Side-chain replacements in a nanobody against toxin CcdB

The target, toxin CcdB: MEQYAVYENKGGGKAAYPFLLNIQHPLVEGISPTVMVPLVPLVKLTAFPPKKLCPLLRVEHQFCVAMTHMLGGVHSCEVGERVSRLDGEIYDVKNAFDFLLNGI

The starting nanobody: ELQLVESGGGLVQAGGSLTVSCAASGFTISNYIMGWSRQAPGKERELVAYIYGDVPYVYEDTVKGRFTISRDNAKNTLYLQMNSLKPEDTAMYYCARMGDGDTYEYYWGQGTQVTVSG

Here is the predicted structure of the unmutated complex.
């Protein structure tokens, strides 16, 4: 799996979280489960999480909110096809992790 | 002062078409995620379409193929073209702008009523 790429969720919770963002660095590739962030489509967002913690990502033809604080281990059998790669949003994701872990 | 003013709502027969408009002031709409939400009687408000930059999105579960969102940057105005209207489309339609605050809150207009008879 590619770091900062978005994949389909084939596992539990796919109705609420249809996409997964891979945040695992290539140097730790091959460790399973893989650490991923679930994404909520913007149209389905029912709570208003902090933008700094939960950045907005473009996924194909829609926007999703990355629920950074809900990161978790995902087994490869629960990960589907790659649907997009982040570009400019990578900075927002890194900032979200800095905020989550370090309060900065 | 930031304002969103919806217009163009009304009564229309099933199968008909209607365009609702949102005139924005106090900000430039092309710099924001702009959208249309609706709230039908007894239902929760649902976002039906949004646009950011040149990328429109219409939520496919209920209205795909019938609704088109667009924007006129020169007039600072957002549009929702609604075709093949059904009684289920009866709702108060709200123009929305994604807020600048710390969360994904929207600034809303007062709404415009769309009523589909038949």
């Amino acid at each position: 799996m590619e770091q900062y790429a978005v994949y389909e969720n084939k596992g539990g919770g796919k109705a609420a979280y249809p996409f997964l963002l891979n945040i695992q660095h290539p140097l730790v590739e091959g460790i399973s489960p893989t650490v991923m962030v679930p994404l909520v489509p913007l149209v389905k967002l029912t709570a208003f999480p902090p933008k700094k913690l939960c950045p907005l990502l473009r996924v194909e033809h829609q926007f999703c909110v990355a629920m950074t604080h809900m990161l978790g281990g995902v087994h490869s059998c629960e990960v589907g096809e790659r649907v997009s790669r982040l570009d400019g949003e990578i900075y927002d994701v890194k900032n979200a992790f800095d905020f989550l872990l370090n309060g900065i | 002062e930031l304002q969103l003013v919806e217009s163009g709502g009304g009564l229309v027969q099933a199968g008909g078409s209607l365009t609702v408009s949102c005139a924005a002031s106090g900000f430039t709409i092309s710099n924001y995620i702009m959208g249309w939400s609706r709230q039908a009687p007894g239902k929760e408000r649902e976002l039906v379409a949004y646009i950011y930059g040149d990328v429109p999105y219409v939520y496919e579960d209920t209205v795909k193929g019938r609704f088109t969102i667009s924007r006129d940057n020169a007039k600072n105005t957002l549009y929702l073209q609604m075709n093949s209207l059904k009684p289920e489309d009866t709702a108060m339609y709200y123009c929305a702008r994604m807020g600048d605050g710390d969360t994904y809150e929207y600034y809303w207009g007062q709404g415009t009523q769309v009523t589909v008879s038949g």

Numbering runs sequentially along each chain, without an antibody scheme. Target residues are introduced with "CcdB"; all others are the nanobody's. Every structure and binding effect here comes from computation, not experiment.

The site spans helix, strands and loops. The nanobody's CDR2 loop lies against CcdB Leu42, Val43, Arg58 and His61 to Phe63, with framework Leu47 also touching CcdB Val43. CDR3 reaches CcdB Leu42, Leu45, Phe48, Pro49, Lys51, Cys54, Leu56 and Val65. Each design modifies the current lead, initially the starting nanobody.

Is binding to CcdB lower or higher after changing Tyr50 to Phe?

Prediction: Much lower. In CDR2, Tyr50 rests against CcdB Leu42, Val43 and Phe63 and hydrogen-bonds to the backbone of that phenylalanine. The replacement keeps the ring but removes the hydroxyl, and no reliable binding arrangement emerges, suggesting that the hydrogen bond matters. Tyr50 stays.

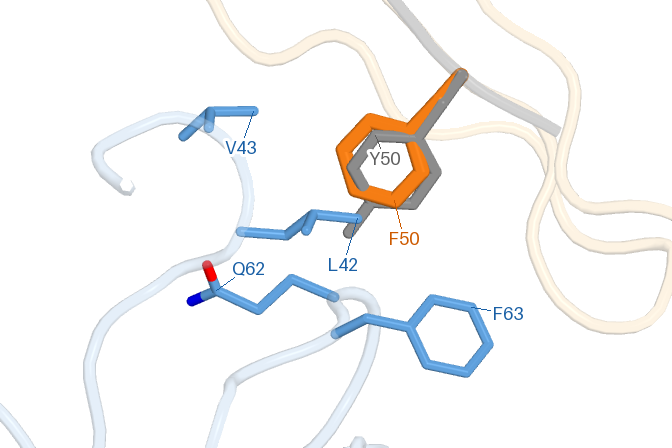
Tyr50 to Phe, overlaid on the earlier pose near CcdB Leu42, Val43 and Phe63, with the old side chain gray, the new orange and the target blue. Each close-up shows one of several predicted models, with close polar atoms joined by dashes; the discussion ignores those that don't recur across predictions.

I'm worried that Met98 to Leu might wreck binding. Should I be?

Prediction: No, it should enhance it, and this design becomes the current lead. Met98 in CDR3 touches CcdB Leu42 and Lys51, whereas leucine makes no lasting target contact. Ile33 gains contact with CcdB Phe63, and Val55 leaves CcdB Arg58. These contacts do not readily explain the gain; the less flexible leucine may help shape the loop.

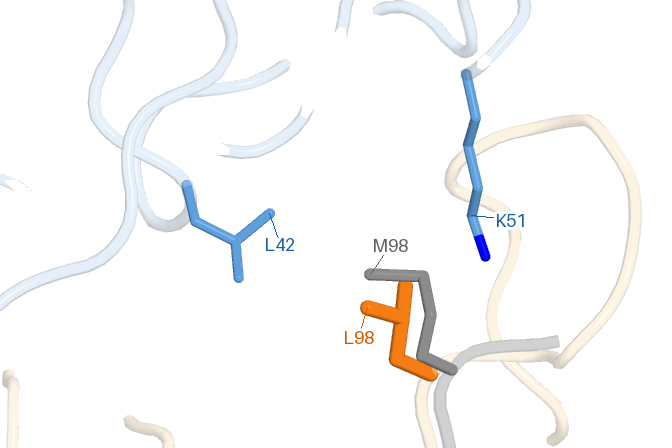
Met98 to Leu, with CcdB Leu42 and Lys51.

What does Tyr106 to Trp do to binding?

Prediction: It enhances binding, and Trp106 is carried forward. The CDR3 tyrosine only grazes CcdB Leu42, while tryptophan settles against it, probably because the larger ring system reaches this nonpolar side chain more easily. Thr103 also gains contact with CcdB Pro49.

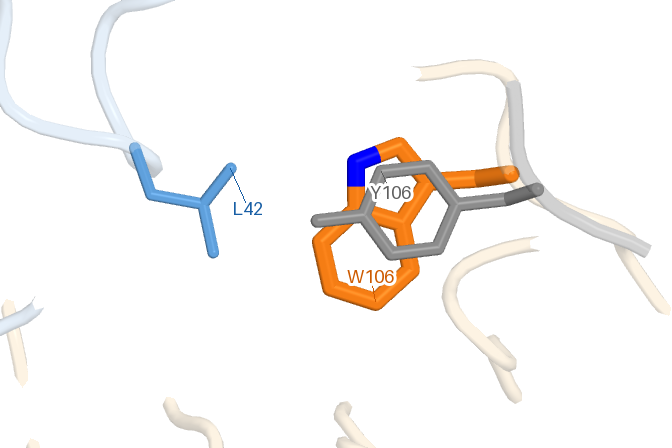
Tyr106 to Trp, beside CcdB Leu42.

Is binding lower or higher with Asn31 to Ser, Pro56 to Ser, Tyr59 to Phe and Gly99 to Ser together?

Prediction: Higher, and all four join the current lead. Position 31 in CDR1 still makes no stable contact. In CDR2, Ser56 brushes CcdB His61, and Phe59 covers CcdB Val43 and Lys44 as tyrosine does. In CDR3, Ser99 preserves a hydrogen bond from its backbone to CcdB Lys51.

Elsewhere, Asp54 forms a salt bridge with CcdB Arg58, Val55 meets CcdB Phe63 and Tyr57 meets CcdB Val43, while Tyr50 loses CcdB Val43 and Thr103 loses CcdB Pro49. A better-seated CDR2 may explain the gain, but no single replacement can be credited.

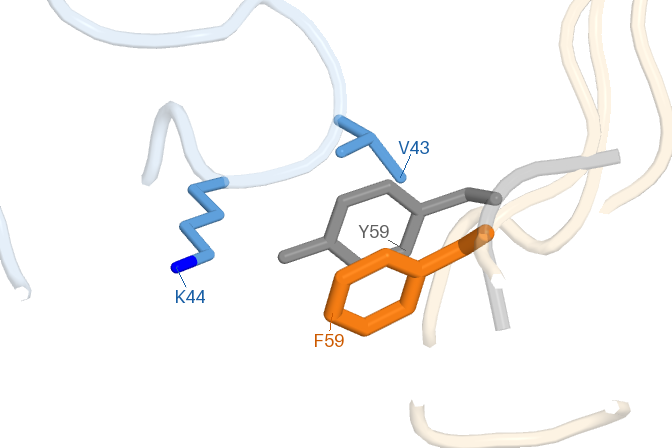
Tyr59 to Phe, with CcdB Val43 and Lys44.

Should I worry that Tyr50 to Leu might spoil binding?

Prediction: Yes, binding is expected to worsen, so Tyr50 remains. Leucine touches CcdB Leu42 and Val43 but gives up both the packing and the hydrogen bond at CcdB Phe63. Tyr57 also loses CcdB Val43, and Phe59 loses CcdB Lys44. Both replacements at position 50 point to a useful hydroxyl, though the contacts do not explain why leucine costs less.

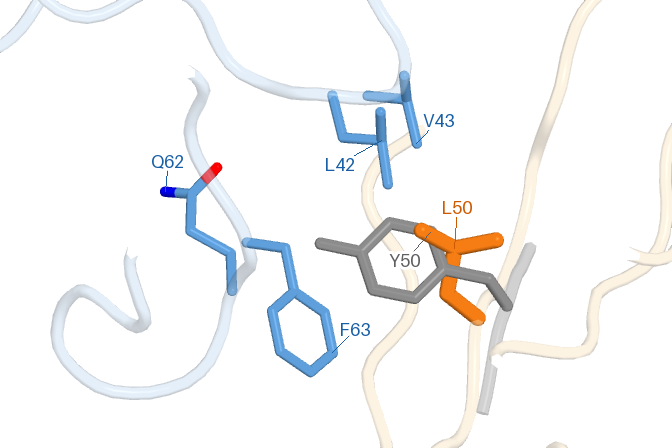
Tyr50 to Leu, with CcdB Leu42, Val43 and Phe63.

How does Tyr104 to Asp affect binding?

Prediction: It impairs binding severely and is dropped. Tyr104 in CDR3 nestles among CcdB Leu45, Pro49, Lys51, Leu56 and Val65 and hydrogen-bonds to the backbone of CcdB Cys54 and Leu56. Aspartate yields no dependable complex. A short, charged side chain probably suits this largely nonpolar pocket poorly.

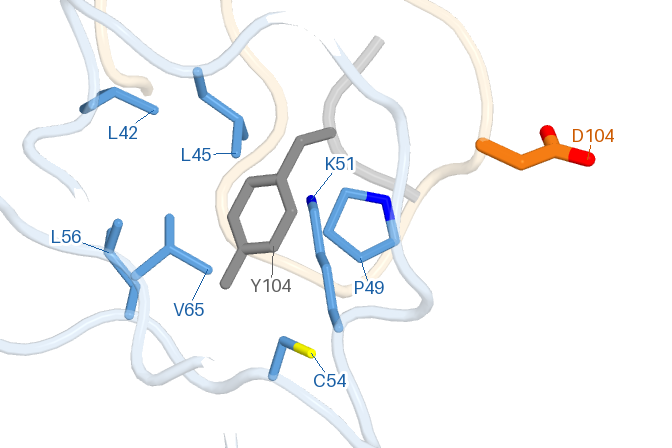
Tyr104 to Asp, overlaid on the earlier pose among CcdB Leu45, Pro49, Cys54 and Leu56.

Does binding fall or rise after Tyr104 to Ser?

Prediction: It falls sharply, and Tyr104 stays. The nanobody again cannot be placed with confidence. Serine is uncharged and has a hydroxyl, but is presumably too short to fill the pocket or reach the backbone of CcdB Cys54 and Leu56.

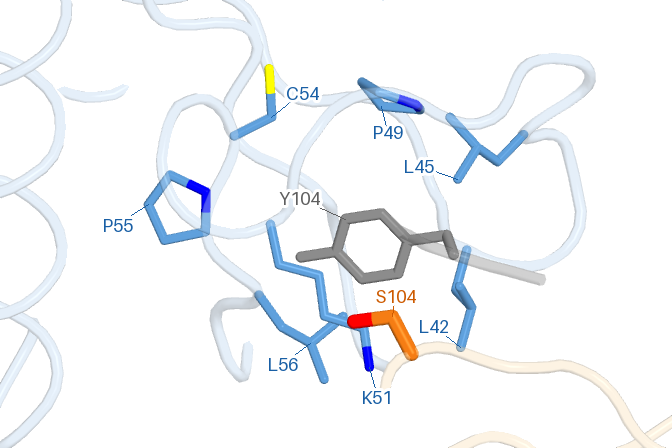
Tyr104 to Ser, overlaid on the earlier pose among CcdB Leu45, Lys51, Cys54 and Leu56.

Is there reason to worry about combining Tyr52 to Lys, Val55 to Glu, Thr103 to Tyr and Glu105 to Arg?

Prediction: Yes, binding should be far weaker, so none is kept. In CDR2, Lys52 still touches CcdB Phe63, and Glu55 trades packing against CcdB Arg58 and Phe63 for a salt bridge to that arginine. Asp54 loses its own bridge, and Tyr57 leaves CcdB Val43 as Tyr50 reaches it.

In CDR3, both new residues retain CcdB Phe48, Tyr103 adds CcdB Pro49 and Pro50, and Tyr104 adds packing on CcdB Cys54 and a backbone hydrogen bond with CcdB Pro49. The cost of placing charges beside nonpolar surfaces may outweigh these additions, but the cause is not isolated.

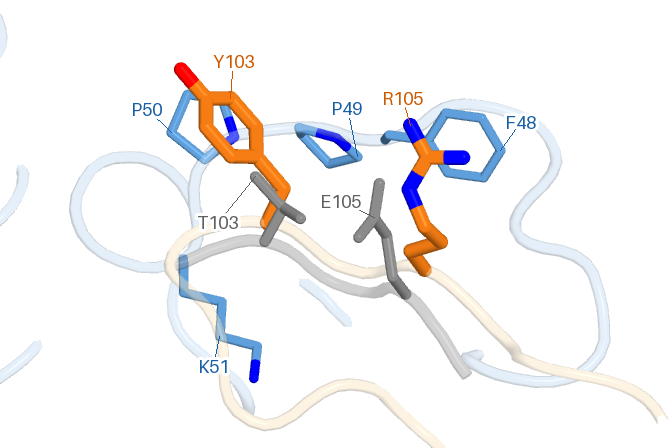
Thr103 to Tyr and Glu105 to Arg, with CcdB Phe48, Pro49 and Pro50.

What does Tyr57 to Thr do to binding?

Prediction: It leaves binding essentially unchanged, and the current lead keeps Tyr57. The CDR2 ring lies against CcdB Val43 and Gln62; threonine instead hydrogen-bonds to the backbone of CcdB His61. Ile33 loses CcdB Leu42, and Phe59 loses CcdB Lys44. The new bond may offset the lost packing.

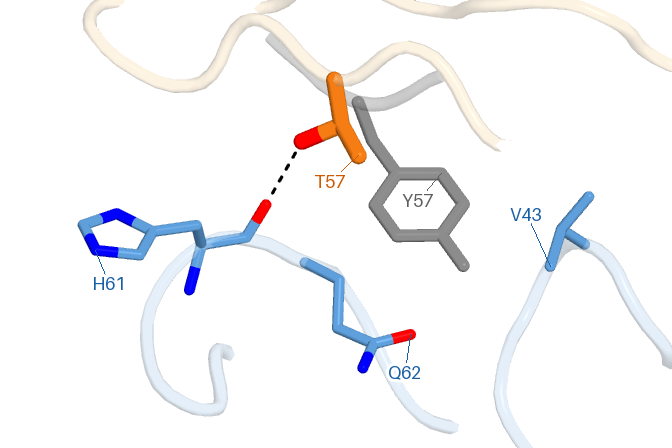
Tyr57 to Thr, with CcdB Val43, His61 and Gln62.

Is binding lower or higher after Ile33 to Trp, Asp54 to Ala, Asp102 to Gln and Tyr104 to Asp?

Prediction: Much lower, with no trustworthy pose, and the current lead stands. In that lead, Ile33 touches CcdB Leu42 and Phe63, Asp54 pairs with CcdB Arg58, and Asp102 bonds backbone to backbone with CcdB Lys51. Tyr104 to Asp is very damaging alone and could account for the result, so the other three cannot be judged.

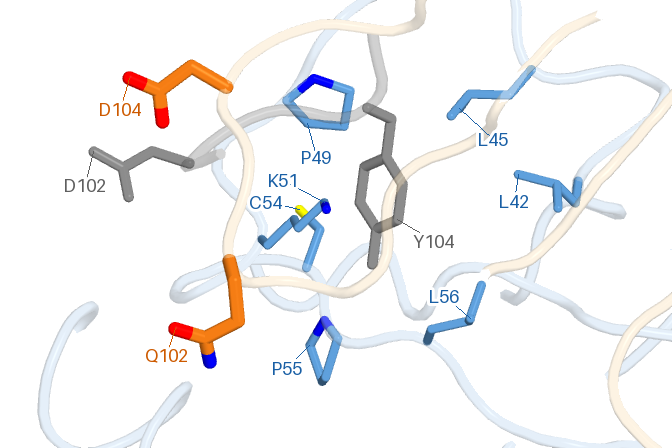
Tyr104 to Asp and Asp102 to Gln, overlaid on the earlier pose near CcdB Pro49, Lys51 and Leu56.

I'm concerned that Trp106 to Tyr might hurt binding. Should I be?

Prediction: Yes, binding is expected to weaken, so Trp106 stays. Restoring tyrosine reduces the packing against CcdB Leu42 to a glancing touch, supporting the idea that tryptophan's reach is useful.

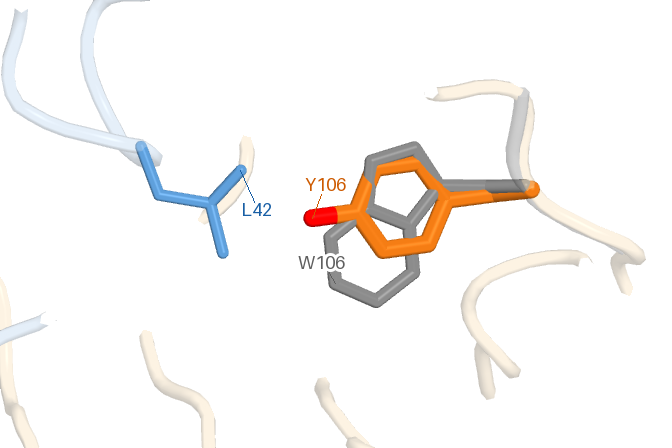
Trp106 to Tyr, beside CcdB Leu42.

What effect does Ile33 to Phe have on binding?

Prediction: It impairs binding and is not kept. The new CDR1 ring retains CcdB Leu42 and Phe63 and adds CcdB Leu56, while Tyr50 gains CcdB Val43. Added contacts alone do not explain a loss; the bulkier side chain may crowd the interface.

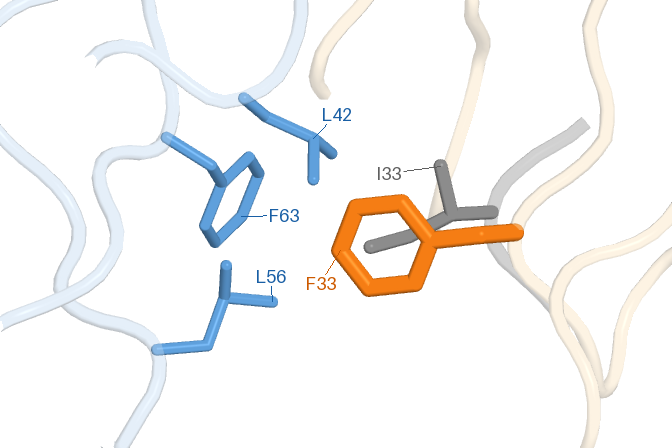
Ile33 to Phe, with CcdB Leu42, Leu56 and Phe63.

Is binding weaker or stronger with Val55 to His, Tyr57 to Trp, Phe59 to Gln and Tyr104 to Leu?

Prediction: Far weaker, with no convincing complex, and all four are discarded. Val55, against CcdB Arg58 and Phe63, and Phe59, against CcdB Val43 and Lys44, both become more polar, while position 57 grows. Leucine at 104 cannot make tyrosine's side-chain hydrogen bonds, a plausible contributor that this design does not isolate.

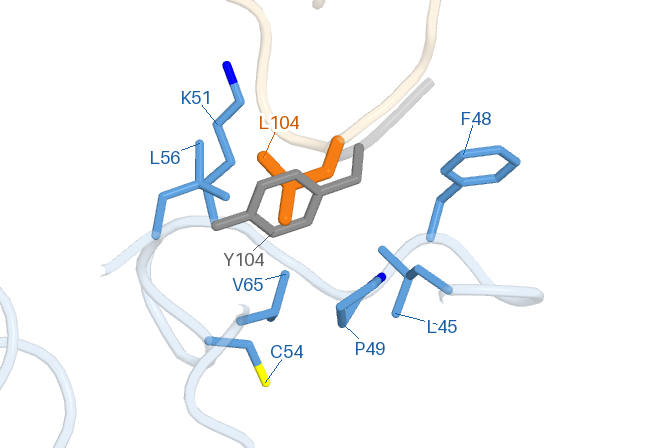
Tyr104 to Leu, with CcdB Leu45, Cys54, Leu56 and Val65.

Should I worry about Ile33 to Phe, Tyr57 to Leu, Phe59 to Tyr and Leu98 to Glu together?

Prediction: Yes, binding should worsen greatly, and the current lead holds. No reliable pose shows what becomes of the packing of positions 57 and 59 on CcdB Val43. Phe33 is unfavorable alone, and Glu98 may add an awkward charge near CcdB Leu42, but each one's share is unknown.

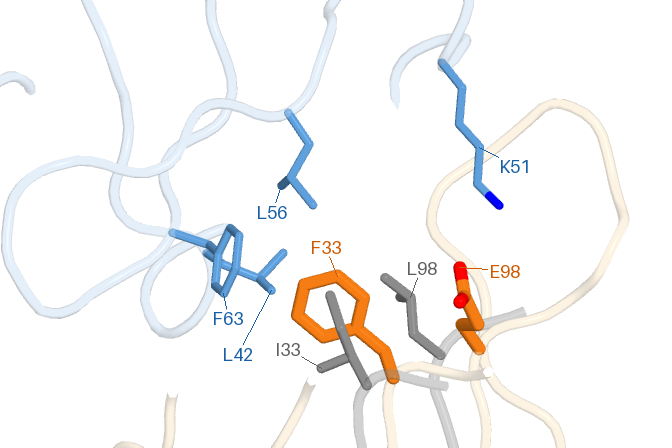
Ile33 to Phe and Leu98 to Glu, with CcdB Leu42, Lys51, Leu56 and Phe63.

What does Gly101 to Asp do to binding?

Prediction: It impairs binding, so Gly101 remains. Either residue hydrogen-bonds to CcdB Lys51 through the CDR3 backbone. Asp102 gains packing on CcdB Pro50 and Lys51 and a hydrogen bond to that lysine's backbone, but Thr103 leaves CcdB Phe48. Glycine may allow a loop shape that aspartate strains.

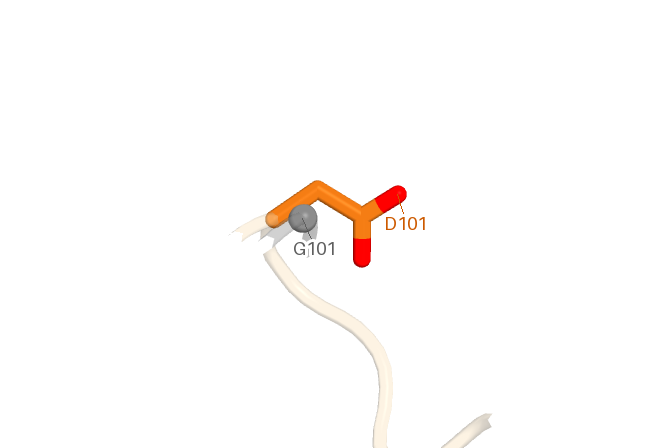
Close-up of Gly101 to Asp.

Is binding lower or higher after Tyr52 to Ile, Tyr57 to Thr, Ser99 to Trp and Glu105 to Met?

Prediction: Much lower, and none is adopted. Ile52 keeps CcdB Phe63 and adds CcdB Gln62, Trp99 keeps its backbone bond to CcdB Lys51, and Met105 stays on CcdB Phe48. Thr57 loses steady contact, while Val58 takes up CcdB Val43 and Gln62 and Tyr50 gains CcdB Val43. Asp54 and Val55 both leave CcdB Arg58, and Ile33 leaves CcdB Leu42. This suggests an unfavorable shift of CDR2, not traceable to one replacement.

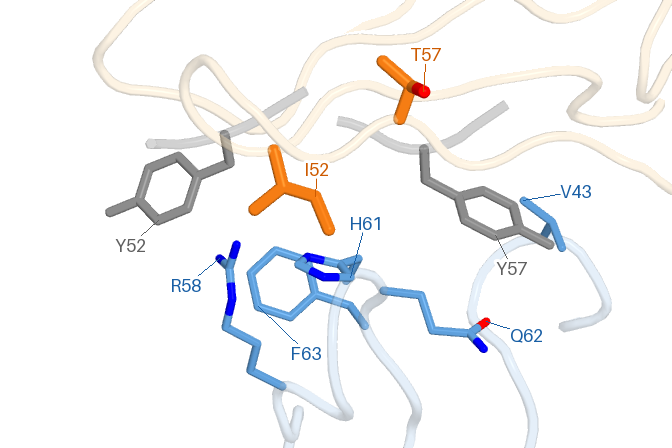
Tyr52 to Ile and Tyr57 to Thr, with CcdB Val43, Arg58, Gln62 and Phe63.

Is Ile33 to Tyr a cause for concern?

Prediction: Yes, binding is expected to worsen, and Ile33 stays. Tyrosine keeps CcdB Phe63 but exchanges CcdB Leu42 for CcdB Leu56, and Tyr50 gains CcdB Val43. As with phenylalanine, a ring seems to fit here less well than a compact, branched side chain.

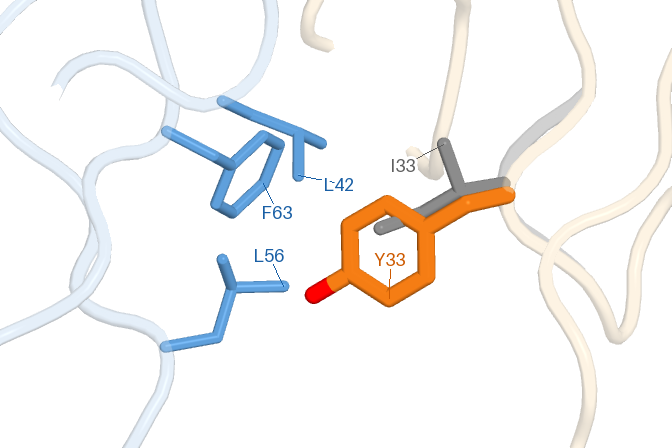
Ile33 to Tyr, with CcdB Leu42, Leu56 and Phe63.

The best design overall: ELQLVESGGGLVQAGGSLTVSCAASGFTISSYIMGWSRQAPGKERELVAYIYGDVSYVFEDTVKGRFTISRDNAKNTLYLQMNSLKPEDTAMYYCARLSDGDTYEWYWGQGTQVTVSG

It carries Asn31 to Ser, Pro56 to Ser, Tyr59 to Phe, Met98 to Leu, Gly99 to Ser and Tyr106 to Trp. It is predicted to bind far better than the starting nanobody, with moderate confidence in the modelled interface.

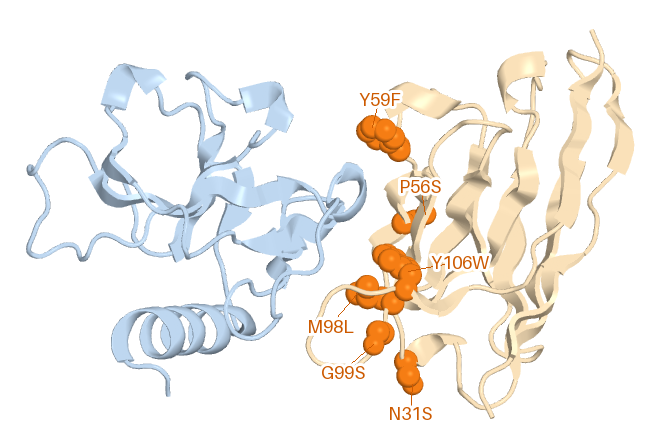
The final complex, with CcdB pale blue, the nanobody pale orange and side chains that differ from the start as orange spheres.

The predictions favor two tyrosine anchors that combine packing with hydrogen bonds to the target's backbone: Tyr50 at CcdB Phe63, and Tyr104 at CcdB Cys54 and Leu56. Around CcdB Leu42, they favor compact isoleucine at 33 and large tryptophan at 106. Leucine at 98 and glycine at 101 are preferred, possibly for loop shape. The favored design also sets Phe59 against CcdB Val43 and Asp54 opposite CcdB Arg58, though neither is tested alone, while position 57 accepts tyrosine or threonine. The predictions argue against removing either anchor's hydroxyl or ring, putting an aromatic at 33, or assuming that extra contacts mean tighter binding.